The binder covers a surface of a Streptomyces barstar family protein made up of an edge strand near the N-terminus, the face of a neighboring helix and a long C-terminal tail. The binder is a nanobody, and both chains are numbered sequentially rather than by an antibody scheme. Every structure and binding effect described here is computed, and none is measured.

Target sequence: MRFTDGLDVVTPSGIREVLDEASRRGFALYVLDTDGRADRESFFHAVRETLPLDPPLTSSRSWDALADSLWEGLRTETSGSSRVVVVWRDVVTPDGAAEEDFRTALEVLGDVAGSLADPGITGGAPKHVPVRVAVGPRHGSTATATATAEDTGDRVYPRPA

Starting nanobody: QVQLQESGGGLVQPGGSLRLSCSASGSSSIFPVMGWYRQALGKQRELVANIELLGGTTYIDSVKGRFTISRDNAKNMVYLQMNSLKPEDTAVYFCNAVRFGSFSGFGRQEYWGQGTQVTVSS

The two are predicted to dock like this:
Amino acid sequence: MRFTDGLDVVTPSGIREVLDEASRRGFALYVLDTDGRADRESFFHAVRETLPLDPPLTSSRSWDALADSLWEGLRTETSGSSRVVVVWRDVVTPDGAAEEDFRTALEVLGDVAGSLADPGITGGAPKHVPVRVAVGPRHGSTATATATAEDTGDRVYPRPA
Amino acid sequence: QVQLQESGGGLVQPGGSLRLSCSASGSSSIFPVMGWYRQALGKQRELVANIELLGGTTYIDSVKGRFTISRDNAKNMVYLQMNSLKPEDTAVYFCNAVRFGSFSGFGRQEYWGQGTQVTVSS
């Protein structure tokens, strides 16, 4: 399995491949487990317990503080060859207010990985940290994720010109 | 090596229905955005509908109320149900999938299917 840079969202079976490959190749593997939750508090709790943060966070409230701390922690992470992968496993497809928190968490993780990989931002010392997020259906809804039939208009991911 | 494969196109009378399907193979990725575009003869390719990872949808005005996009993330499938078809819907329909390394666009990769012909005529 090839690890491309940055964030990728994968199926639950896809994360098994990521974990197996990271183990075989001796990557430093960081696994976020939020017990299926994607709300802000659950995410911050998991990050504080498992990811390299510099400085450590003592508050769960600032996305900007988390982004800065995680960026520096991952940048300086060393385990010899310093090959790192971050996995956020077993997320149940969020809804309601947790949907907004999940989108923000993905943006933060992706932007941290993107800026670490940018030679301009890192002064010519990029660090390639793949981030993988496994998302599955809500329990009791095993067959199909359902999309709404109506236009939600205001929520479109960026597209190039 | 992601590959997108469309199916379900064909010839249909005005007022009829078709359901397009697109399968993504060669990756376990759940793409942040998948969608359908169409290109009529002599015209530029245009968006028809997009669907986001968490289900948010966008349609062009000319298809609202007639077309429904949906996705099955477990099977890496996206669908376009087309009802009340009109001759002006005649086009080649292309499946599209987009992957980002970040939502600001870092590491953007875009994939296209080969297209399926939809023809609406008497």

At the start, CDR1 runs along the target's strand, CDR2 reaches both helix and tail, and CDR3 touches all three. Below, residues are the binder's unless marked as the target's.

The first variant makes S102I and F106L. Judged against the starting design, its predicted hold on the target is far looser. In CDR3, S102 sits against target G110, while F106 spans target D5, G6, G114 and A117. The variant has no reliable placement on the target. Isoleucine may crowd a close approach to the helix, or leucine may cover less than the flat ring does.

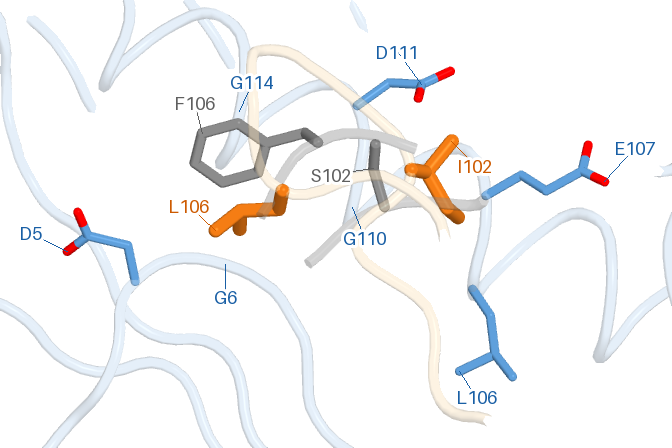
F106L and S102I near target D5, G6, G110 and G114, with old side chains gray, new ones orange and target residues blue. Throughout, dashed lines are the polar contacts of just the one model drawn; the text goes by what most predictions agree on, which may be fewer bonds.

If S28D and T57A are made, the binder is predicted to bind about equally well, and the starting design stays. In CDR1, D28 keeps the backbone hydrogen bond to target T11 and adds contact with target G14, but brings its charge near target E17. In CDR2, A57 loses threonine's hydrogen bond to the backbone of target E150, while framework I69 and R71 gain backbone bonds to the tail. Gains and losses may cancel.

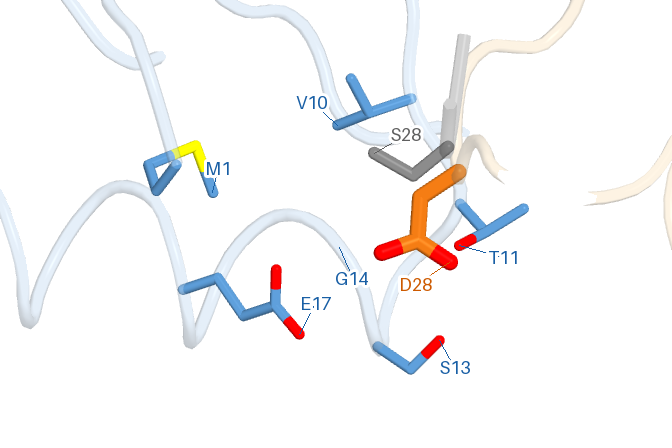
S28D beside target T11, G14 and E17.

P32M with E110Y is predicted to strengthen binding, and both carry forward. In CDR1, M32 gives up proline's contact with target Y157 and finds no steady replacement. In CDR3, E110 has no steady partner, whereas Y110 rests against target P158, as V98 now does too. Aromatic rings pair well with proline, which suggests a reason for the gain, though neither change is tested alone.

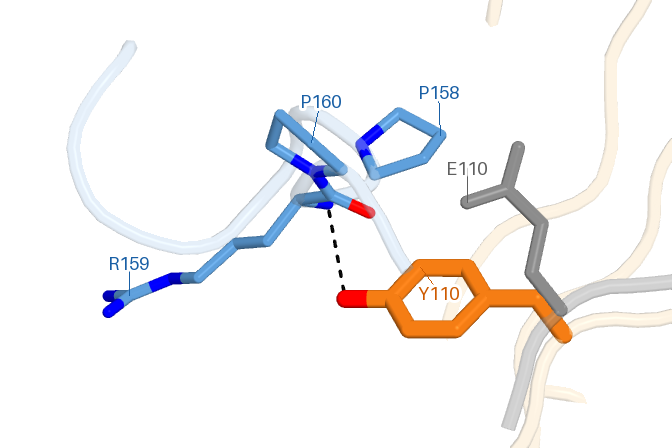
E110Y beside target P158, R159 and P160.

For S29D with Y110E, the prediction is strongly unfavorable, and the pose becomes uncertain. In the best design so far, CDR1's S29 hydrogen-bonds to target D8, so aspartate would set one negative charge against another. Restoring E110 also removes the ring from target P158. The starting design docks with that glutamate, which makes D29 the likelier cause.

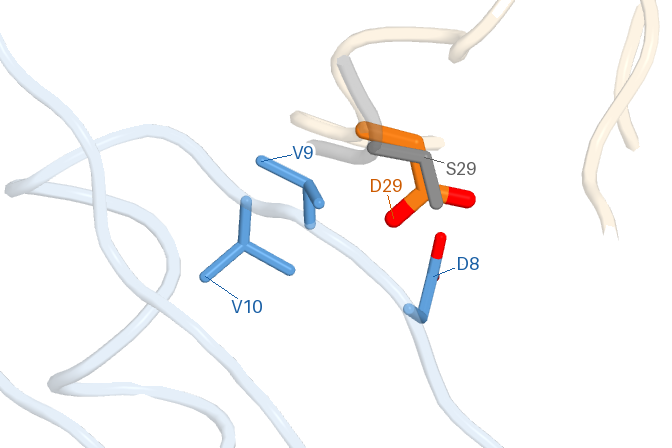
S29D near target D8, V9 and V10, overlaid on the earlier design's pose.

Computed for L54V with F103Y: weaker binding. L54 in CDR2 lies against target P94, E99 and F102; the shorter valine loses target E99 and picks up target R103. In CDR3, the ring at 103 moves from target E107 to target G110. The whole pose shifts, and I51, V98 and F106 lose contacts, so the cost may be spread across the interface.

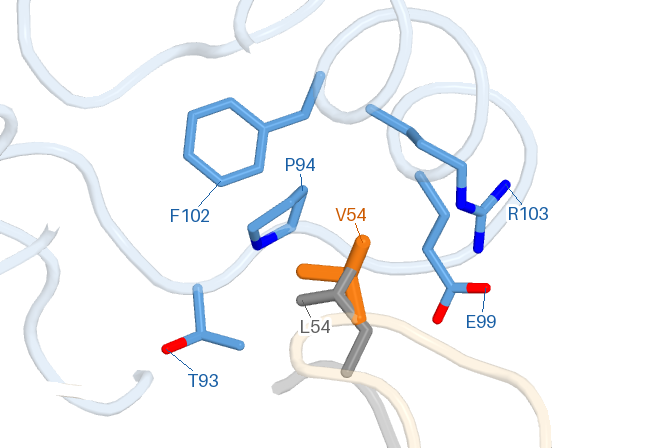
L54V among target P94, E99, F102 and R103.

With S28T and S102F, the modelled hold is far looser than that of the best design so far, and no dependable complex emerges. S28 bonds to target T11 through its backbone, which threonine could also do. S102 lies against target G110 and D111, where a phenyl ring may not fit. This second setback with a larger residue at 102 suggests that space there is tight.

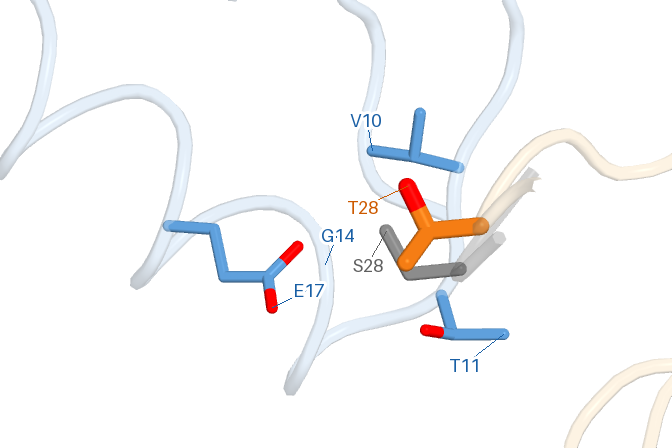
S28T beside target V10, T11, G14 and E17.

If T58I and F100I are made, the binder is expected to bind better, and both are kept. In CDR2, T58 contacts target Y157, while I58 only grazes target D151, R155 and R159. In CDR3, F100 lies against target L7, V9 and L106, while I100 meets target P158 instead. These local trades do not clearly explain the gain. It may come from the surroundings, where V33 and E52 now meet target Y157 and L54 reaches target R103.

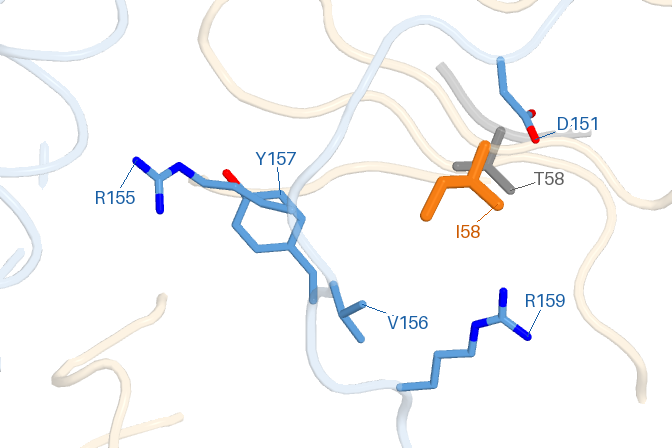
T58I near target D151, R155, Y157 and R159.

I30Y with I100F is predicted to weaken binding greatly, leaving the binder without a clear position. I30 in CDR1 pairs its backbone with target V9 and lies along target V9, V10 and T11. Tyrosine may be too large to preserve that pairing. Since earlier designs dock with F100, suspicion falls mainly on Y30.

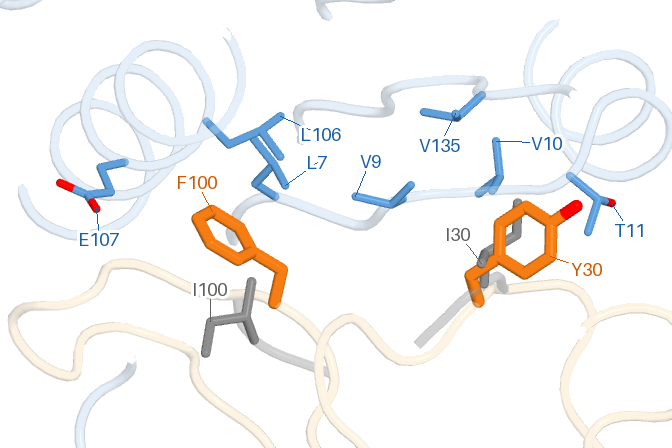
I30Y and I100F near target L7, V9, V10, T11 and L106.

S28N with F103H is computed to be highly unfavorable, with no trustworthy pose. F103 covers target L106 and E107, and its backbone bonds to target D111. The smaller, more polar histidine may suit that helix face poorly. Asparagine could in principle keep the backbone bond from 28 to target T11, but its own effect is not isolated.

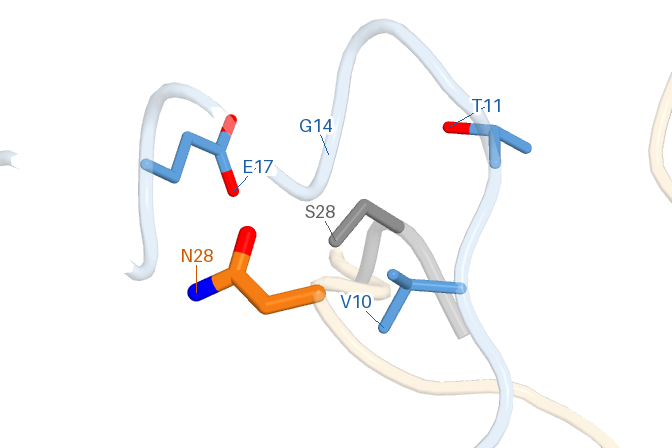
S28N near target T11, G14 and E17, overlaid on the earlier design's pose.

Computed for I30E with Y59V: much weaker binding, and an unresolved placement. Glutamate puts a charge where I30 meets the nonpolar target V9 and V10. In CDR2, Y59 lies along target T148, A149 and E150 and hydrogen-bonds to the backbone of target T148. Valine has neither the reach nor the hydroxyl to do the same, so either change could be responsible.

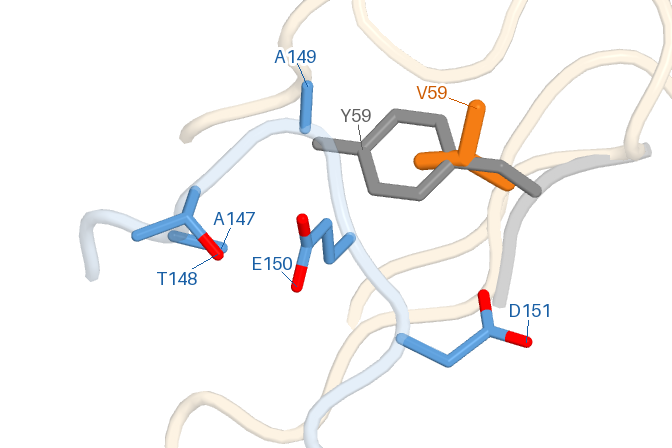
Y59V beside target A147 through D151, overlaid on the earlier design's pose.

Against the best design so far, the S29G and G55D variant has a far looser predicted hold and cannot be placed with confidence. Glycine at 29 lacks the side chain that bonds to target D8. G55 only brushes the tail around target A145, so its contacts explain little, although the CDR2 turn may need glycine's backbone freedom.

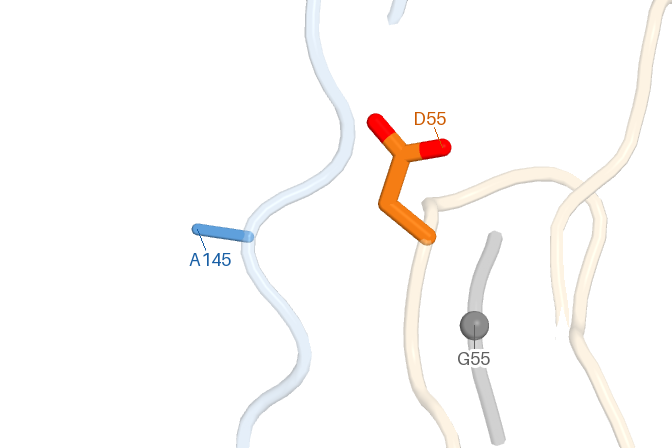
G55D near target A145.

If I58W and S102L are made, the binder is expected to bind much worse, and its pose is in doubt. I58 has only glancing contact with target D151, R155 and R159, and tryptophan adds considerable bulk there. Leucine at 102 faces target G110. Like isoleucine and phenylalanine before it, it may be too large, though each comes with a second change.

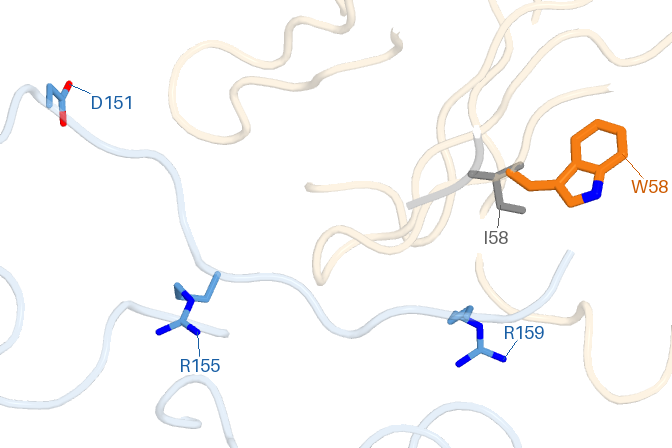
I58W near target D151, R155 and R159.

E52M with T57A is predicted to weaken binding sharply, with no settled complex. E52 in CDR2 forms a salt bridge with target R103 and touches target Y157; methionine cannot supply the charge. T57A is tolerated alongside S28D, which points toward the lost salt bridge. However, T57 in the present design hydrogen-bonds to target T152, so its hydroxyl may matter more here.

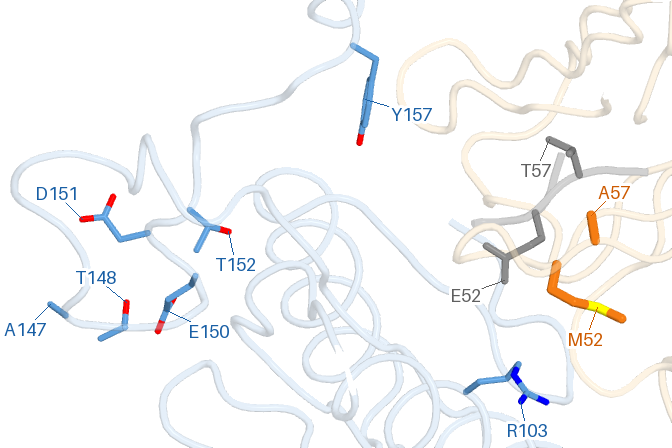
E52M and T57A near target R103, A147, T152 and Y157.

For L54M with G107N, the modelled effect is strongly unfavorable, and docking becomes unreliable. L54 nestles among target P94, E99, F102 and R103, where the longer, more flexible methionine may fit less well. G107 in CDR3 only skims target D5, so any cost of asparagine might lie in the shape of the loop.

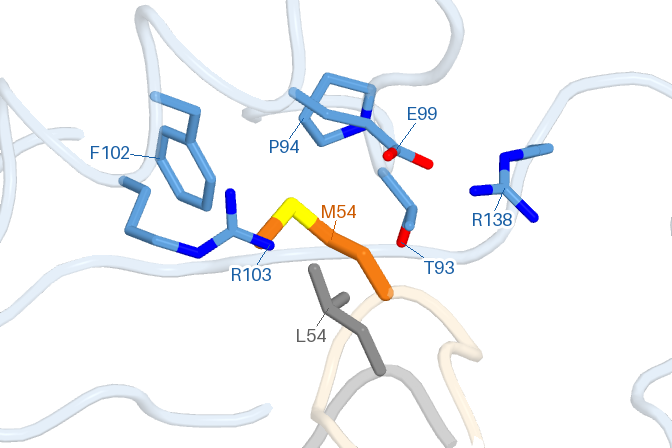
L54M among target P94, E99, F102 and R103.

Computed for S29D with L54I: much weaker binding, again without a credible pose. Aspartate once more faces target D8, this time with Y110 in place, which strengthens the case for charge repulsion. Isoleucine branches closer to the backbone than leucine and may also fit poorly beside target P94 and F102.

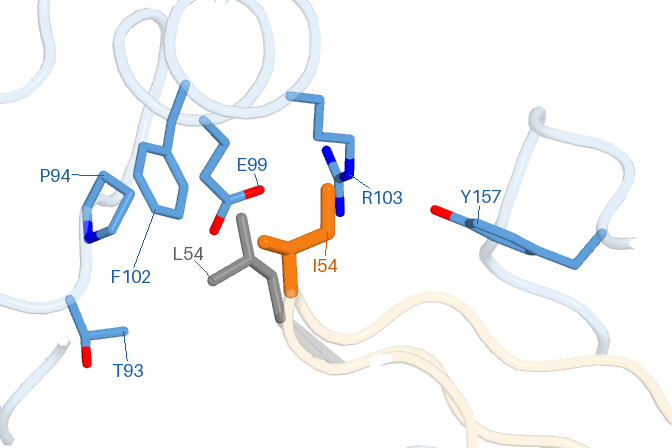
L54I among target P94, E99, F102 and R103, overlaid on the earlier design's pose.

With S29N and G56H, the predicted hold is firmer than that of the best design so far, and both carry forward. N29 keeps the hydrogen bond to target D8 and adds close contact with it; its amide resembles aspartate in size but donates hydrogen bonds without a charge. G56 in CDR2 hardly reaches target T152 and G153, whereas H56 hydrogen-bonds to target R103. R99 also gains a bond to the backbone of target D5, while coming near the like-charged target R132. Both changes plausibly contribute.

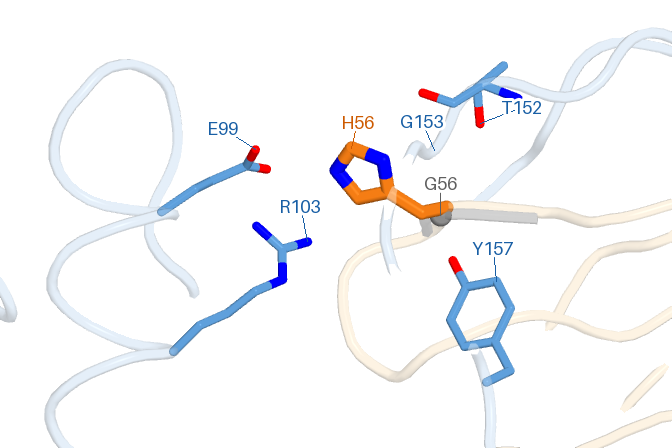
G56H near target E99, R103, T152 and G153.

If N50D and R99S are made, the binder is predicted to bind far worse, with no convincing placement. R99 in CDR3 forms a salt bridge with target D8, touches target T4 and bonds to the backbone of target D5. Serine is too short and lacks the charge for this role. N50 has only faint contact with target Y157, so losing arginine is the more evident explanation, although a poorly exposed charge at 50 could also cost.

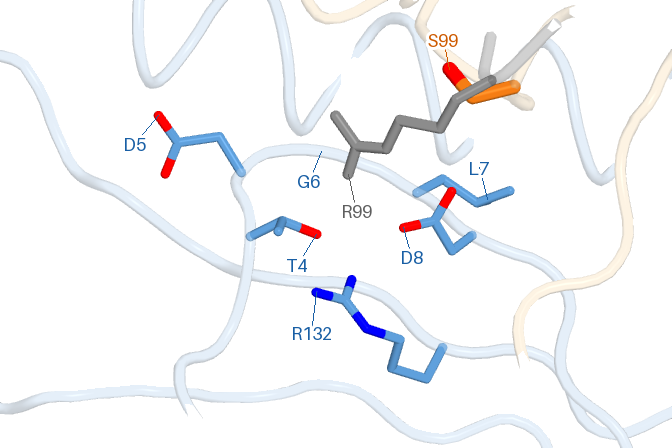
R99S near target T4, D5, D8 and R132.

The best design overall carries S29N, P32M, G56H, T58I, F100I and E110Y. It is predicted to bind far better than the start, and its modelled interface is moderately confident.

Its sequence: QVQLQESGGGLVQPGGSLRLSCSASGSSNIFMVMGWYRQALGKQRELVANIELLGHTIYIDSVKGRFTISRDNAKNMVYLQMNSLKPEDTAVYFCNAVRIGSFSGFGRQYYWGQGTQVTVSS

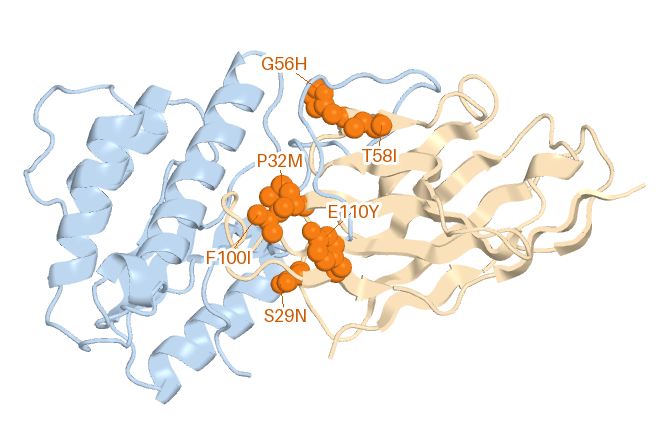
The final complex, with the target pale blue, the binder pale orange and side chains that differ from the start as orange spheres.

Along the target's strand, the predictions favor backbone pairing from S28, I30 and G101 to target T11, V9 and L7, with a compact nonpolar side chain at 30. Target D8 is best served by a neutral hydrogen-bond donor at 29 and arginine at 99. On the helix, they favor an acid at 52 and histidine at 56 for target R103, leucine at 54 beside target P94 and F102, a small residue at 102, and phenylalanines at 103 and 106. On the tail, they favor Y59 along target T148 and A149, and nonpolar or aromatic side chains such as I58, I100 and Y110 around target Y157 through P160.

The predictions argue against an acid facing target D8, a large ring or charge at 30, bulk at 102, replacing L54 even with its close relatives, and removing either salt bridge. Because every variant pairs two changes, these preferences for individual positions remain inferences.